Client: The target is a helix-turn-helix transcriptional regulator from Traorella.

Target sequence: MIGTRMKQLRRGSRLTSSQVARYLHIDLKLYILIESGEVTVTGEIIEKLCALYGCKEKVLYDENEKLVCHDMHALNEASLEKVADVRKLYARYVNVL

Starting minibinder: SPKVIKIILQALIDALSLIDVSEEEKEEALKELFQTVVESFKKGIKDEEILKEKVREVFEGKISETDVYMIAEVLLDGIDQLERYVASQ

Folding the sequences together gives this model.
Amino acid sequence: MIGTRMKQLRRGSRLTSSQVARYLHIDLKLYILIESGEVTVTGEIIEKLCALYGCKEKVLYDENEKLVCHDMHALNEASLEKVADVRKLYARYVNVL
Amino acid sequence: SPKVIKIILQALIDALSLIDVSEEEKEEALKELFQTVVESFKKGIKDEEILKEKVREVFEGKISETDVYMIAEVLLDGIDQLERYVASQ
Repeated sequence: MIGTRMKQLRRGSRLTSSQVARYLHIDLKLYILIESGEVTVTGEIIEKLCALYGCKEKVLYDENEKLVCHDMHALNEASLEKVADVRKLYARYVNVL
Repeated sequence: SPKVIKIILQALIDALSLIDVSEEEKEEALKELFQTVVESFKKGIKDEEILKEKVREVFEGKISETDVYMIAEVLLDGIDQLERYVASQ
């Protein structure tokens, strides 16, 4: 389930539900319900999470994909956005090269 | 330490904001949830189902299972933050 993978990535990265919800600009309650599978995740949220964690969408869908987690417990919301932006740019250059 | 207390209180404030109960009920639950977080941290409890049971006990069955789940998730986040903070000291 994508919600379970989202929670594994978040916990492995040492981020709280509140931190990720604020990064996504959604209510904490909505984020928690998406992780539980009660609310269907959107493509926009998937894209933002992939940027945040530096992973491809397949990592969120496929249980056989390895989870690589980077400890982000010391980052605030503004720093999370910067990390996501850098990872998004890096992915574009790697694909071109 | 003041930082430990701040981490616990922030988790409790976030958790109680998720449910629709009276301010009096929130104030009473706050005291019990604070002790629950402290005890769970000291015992190394990271089991989501155990934490949900403790939350059920605090609210005496007056909240939905969805509310129990949401509170437990936020409290577990707080316990994880405490572990990271203490380990860094």

Consultant: All structures and outcomes here are computed predictions, with nothing measured in a lab.

Client: What does E48D+D80S do to the binder?

Consultant: Predicted binding is much weaker. E48 in helix 3 forms a salt bridge with target K7, and D80 in helix 4 with target R14. Shortening one acid and removing the other could disrupt both, but this candidate has no reliable pose to show it.

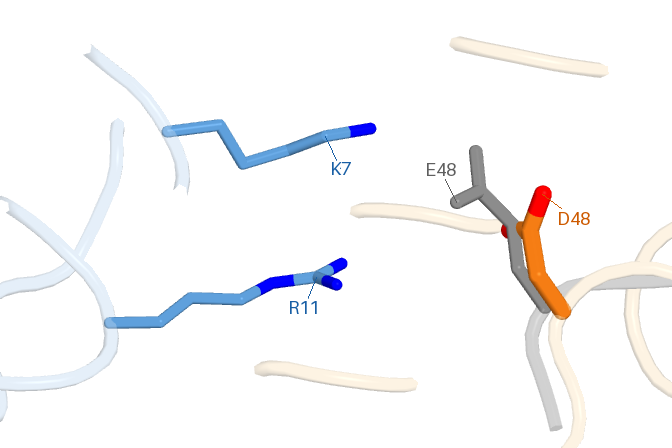
E48D overlaid on the earlier pose near target K7 and R11, with the old side chain gray, the new one orange and target residues blue. Here and below, any dashes link polar atoms that lie close in one sampled model; the text follows the consensus of the predictions, so the two can differ.

Client: And E48L+Y69M?

Consultant: Predicted affinity decreases. Y69 in helix 4 hydrogen-bonds to target K7 and lies against target I32 and S36. Neither new side chain offers K7 a good polar partner, a plausible cause, though the placement is uncertain.

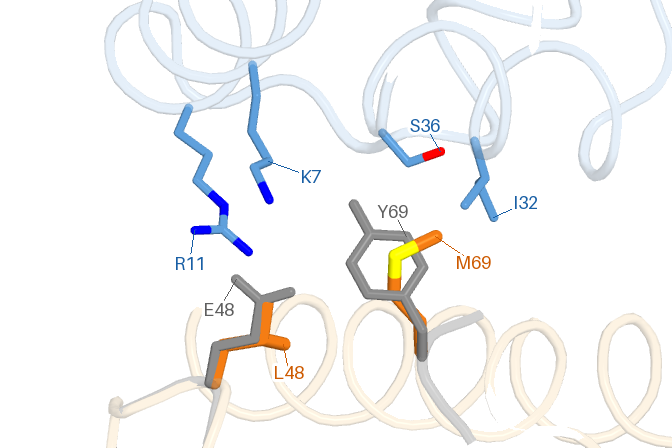
E48L+Y69M overlaid on the earlier pose, with target K7, R11, I32 and S36.

Client: How does D77I fare?

Consultant: It is predicted to impair binding. D77 in helix 4 pairs with target R10, touches T16, and hydrogen-bonds to the side chain and backbone of S17. The model cannot place the candidate confidently, but isoleucine can supply neither the charge nor those hydrogen bonds.

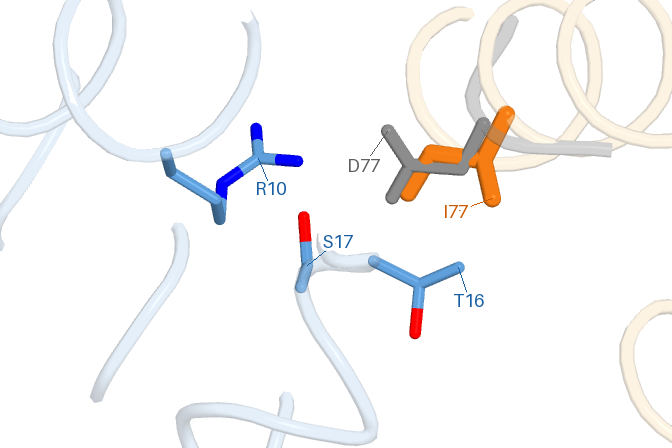
D77I overlaid on the earlier pose, with target R10, T16 and S17.

Client: What about L76A?

Consultant: The candidate is predicted to bind more weakly. L76 in helix 4 rests against target R11, whose long side chain offers some nonpolar surface. Alanine is probably too short to reach it, although the new pose is unreliable.

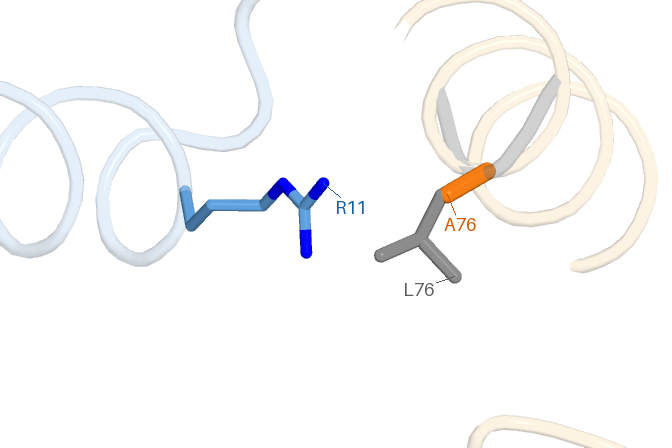
L76A beside target R11.

Client: And the combination T66N+L76A?

Consultant: Predicted affinity is far lower than for the starting design, still the best so far. T66 in helix 4 only grazes target L33 and E38. The drop exceeds that of L76A alone, suggesting added harm from asparagine, perhaps because it favors helices poorly. No dependable pose confirms this.

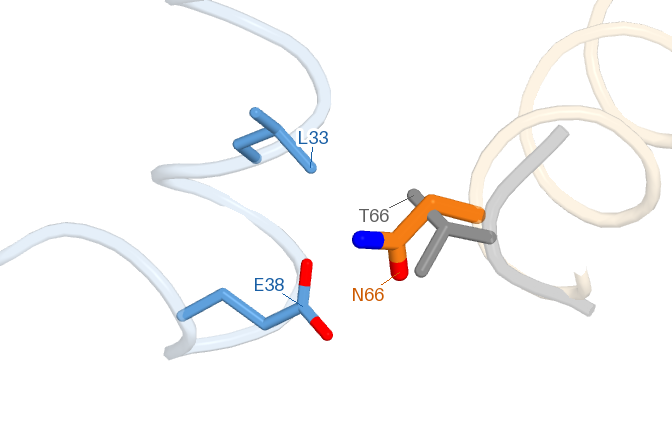
T66N overlaid on the earlier pose, with target L33 and E38.

Client: What happens with R84N+S88D?

Consultant: Predicted binding is stronger, making this the best design so far. R84, late in helix 4, pairs with target D71 and hydrogen-bonds to H73, but crowds the like charge of target R14. N84 instead hydrogen-bonds to R14 and still touches H73. S88 has no lasting contact, whereas D88 hydrogen-bonds to target H73.

Binder D80 also switches from target R14 to R11, and binder E73 loses R11. Relief of repulsion may explain the gain, but neither mutation is isolated.

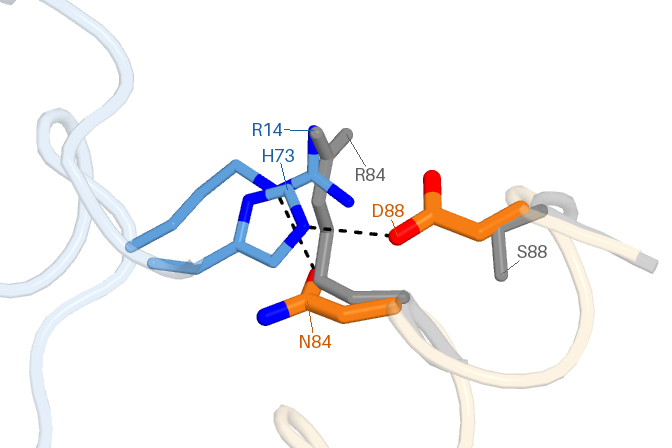
R84N+S88D with target R14 and H73, the old binder overlaid on the new pose.

Client: Building on that, what does E48W+E73A do?

Consultant: Predicted affinity falls sharply. Binder E48 pairs with target K7, and E73 in helix 4 with K7 and R10, while sitting near the target's acidic E35. Two nonpolar replacements probably leave this basic patch short of partners, though no trustworthy pose emerges.

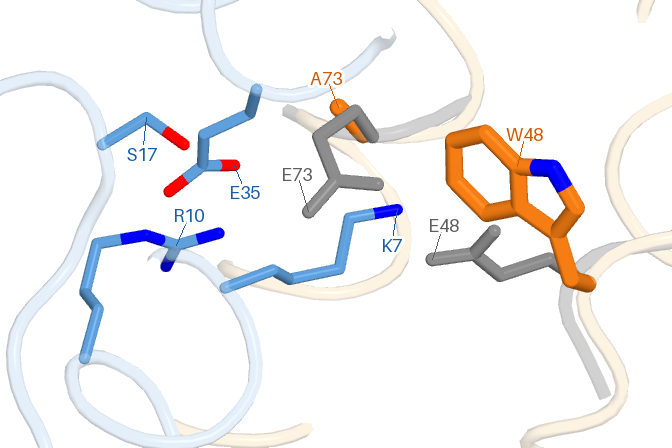
E48W+E73A overlaid on the earlier pose, with target K7, R10, S17 and E35.

Client: How about F34P+K46D+E48Q?

Consultant: Together they are predicted to impair binding. In a binder loop, K46 sits near the like charge of target R11, and D46 hydrogen-bonds to R11 through its backbone. Q48 reduces the salt bridge with target K7 to a hydrogen bond, and binder Y69 loses its bond to K7. Position 34 has no steady target contact, but proline may distort helix 2. Either that or the looser hold on K7 could be responsible.

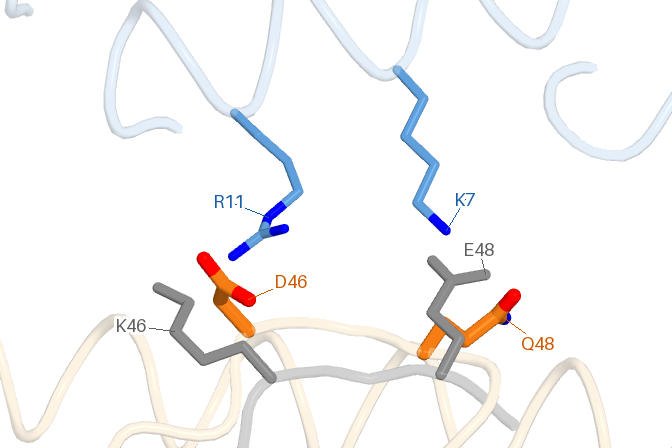
K46D and E48Q with target K7 and R11.

Client: And K3R+I5V+E27Y?

Consultant: Predicted binding is weaker. These positions, in binder helices 1 and 2, make no steady target contact before or after, so the contacts do not explain the loss.

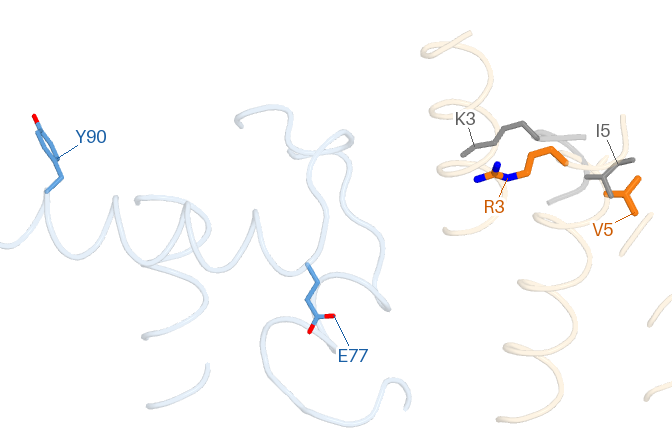
K3R and I5V with target E77 and Y90.

Client: What does Q10S do?

Consultant: Predicted affinity is essentially unchanged. Neither glutamine nor serine at this helix 1 position engages the target consistently, and the mutation is not kept.

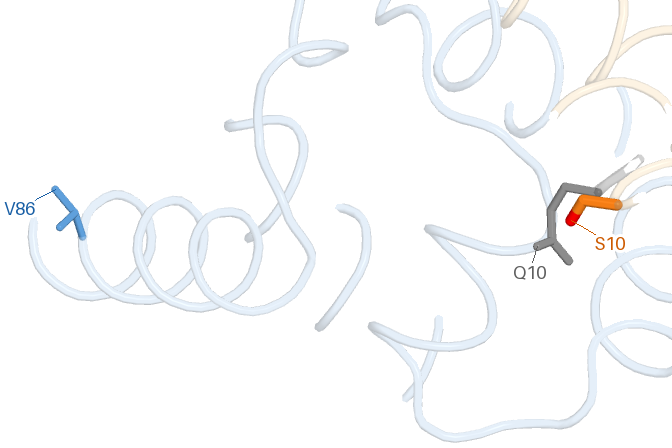
Q10S with target V86.

Client: And I13M?

Consultant: It is predicted to bind about as tightly. Both side chains, also in helix 1, lack a lasting target contact. Binder E48 gains some packing against target K7, to no evident benefit, so I13 stays.

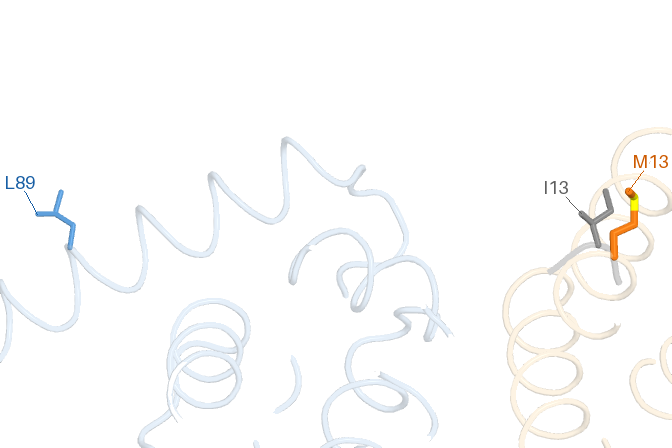
I13M with target L89.

Client: What about P2V+L18Q+E73Q?

Consultant: Predicted affinity increases greatly, and this becomes the best design so far. In helix 1, L18 lies against target L28 and K29, while Q18 meets D27 and K29 and forms a backbone hydrogen bond to K29. Q73 gives up the salt bridges to target K7 and R10, but hydrogen-bonds to K7, touches I32, and brings no negative charge near E35. Position 2 has no steady contact either way.

The pose shifts too. Binder Q10 now touches target R22, and binder D14 hydrogen-bonds to target S18 and pairs with R22. Binder E48 and Y69 lose their bonds to target K7, and binder L76 leaves target R11. Closer engagement of helix 1 and less repulsion may both help, but no single mutation can take the credit.

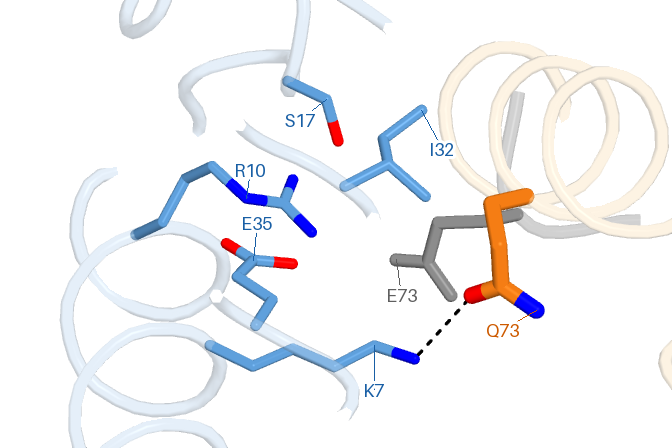
E73Q with target K7, R10, S17, I32 and E35.

Client: From there, what does D77N+N84Q+D88E do?

Consultant: This candidate is predicted to bind far more weakly. Asparagine removes the charge with which D77 holds target R10, beside T16 and S17. The other mutations lengthen N84, which touches target R14, and D88, which now forms a salt bridge with it. The lost charge is a reasonable suspect given D77I, but the pose is unresolved and the effects cannot be separated.

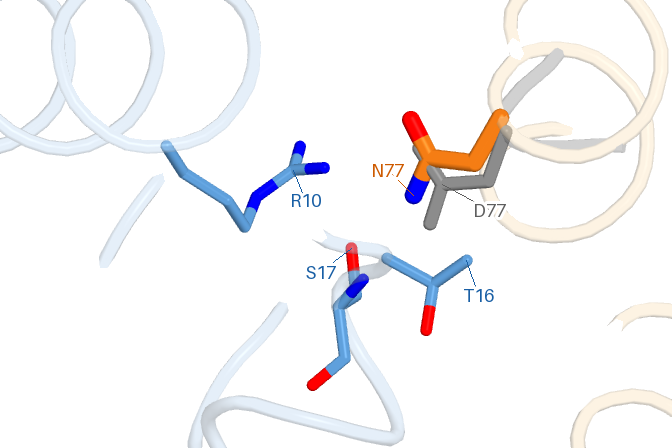
D77N overlaid on the earlier pose, with target R10, T16 and S17.

Client: And A11G+D14G+Y69D?

Consultant: Predicted binding is much weaker, with no credible pose. Binder A11 only brushes target S18 and L28, but D14 bonds to S18 and R22, and Y69 covers I32 and S36. Glycines strip away those helix 1 contacts and may loosen the helix, while aspartate is a poor match for hydrophobic I32. Any of these could contribute.

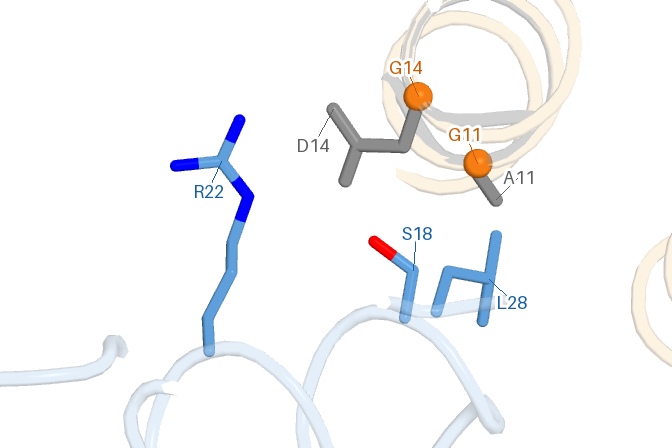
A11G and D14G overlaid on the earlier pose, with target S18, R22 and L28.

Client: How does Q10G+K46Y+D88W fare?

Consultant: Predicted affinity stays about the same, so it is not carried forward. G10 loses the contact with target R22 and merely skims V83. Y46 removes the like charge near target R11 without making a steady contact. W88 gives up the salt bridge with target R14, but also the repulsion from D71, and only brushes both.

The pose moves, with binder K3 pairing with target E77, and binder I5 and L9 meeting target L97 and V86, respectively. Gains and losses may cancel.

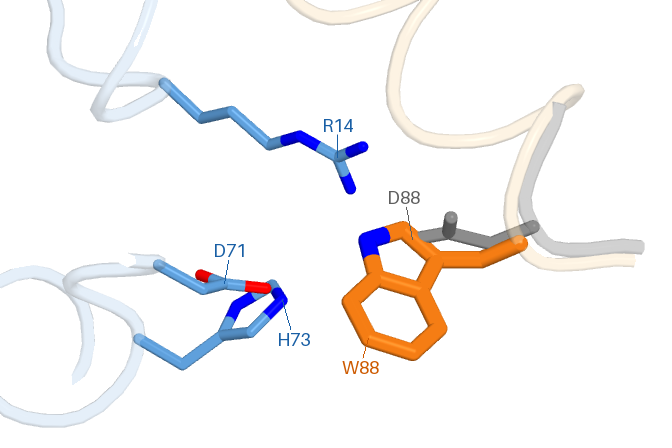
D88W with target R14, D71 and H73, the old binder overlaid on the new pose.

Client: What does T36I do?

Consultant: It is predicted to improve binding and joins the best design so far. This helix 2 position has no steady target contact with either residue, so the contacts offer no explanation. Isoleucine might stabilize the binder's own fold, but that is conjecture.

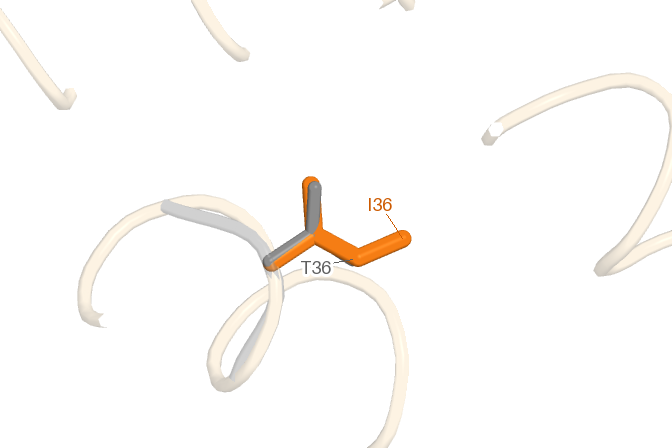
T36I, with no target residue close enough to be drawn.

Client: And Y69F?

Consultant: Predicted affinity is lower, so tyrosine stays. Both rings lie against target I32 and S36. Only the hydroxyl is removed, suggesting that it matters, though it has no steady hydrogen bond to the target in this pose and the contacts do not show why.

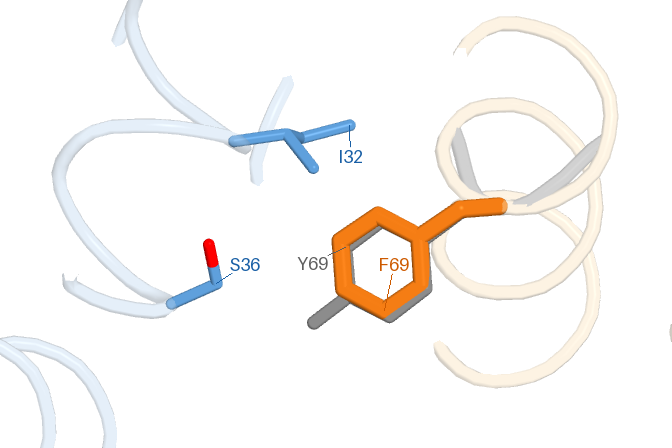
Y69F with target I32 and S36.

Client: Where does that leave the design?

Consultant: The overall best carries P2V+L18Q+T36I+E73Q+R84N+S88D. It has a confidently modelled interface and is predicted to bind much more tightly than the start.

Final sequence: SVKVIKIILQALIDALSQIDVSEEEKEEALKELFQIVVESFKKGIKDEEILKEKVREVFEGKISETDVYMIAQVLLDGIDQLENYVADQ

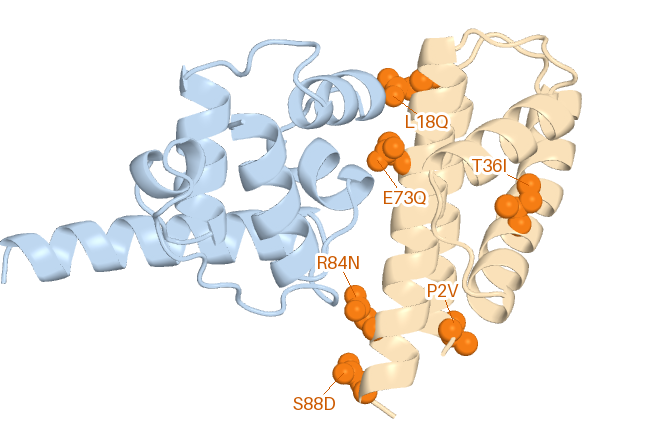
The final complex, with the target pale blue, the binder pale orange and side chains that differ from the start as orange spheres.

Client: What does this target want from a binder?

Consultant: The predictions favor acidic and neutral polar side chains along helix 4, facing the target's basic residues. Binder D77 is best supported, pairing with target R10 and hydrogen-bonding to S17. Binder D80 pairs with target R11, while binder Q81, N84 and D88 gather around target R14. Neutral Q73 hydrogen-bonds to target K7 without bringing a like charge to E35.

Around target I32, they favor larger side chains with nonpolar surface: binder M70, and tyrosine rather than phenylalanine at 69. Nearby, binder T66 touches target L33, and binder D67 pairs with target K29. Helix 1 adds polar partners, with binder D14 at target S18 and R22, and binder Q18 along target D27 to K29. Away from the interface, isoleucine is preferred to threonine at binder position 36.

The predictions argue against removing the acid at binder position 77 and, at least in the starting pose, shrinking L76. More tentatively, since these come from combined mutations, they disfavor a positive charge beside target R14, nonpolar replacements for the partners of target K7, and proline or multiple glycines within the binder's helices.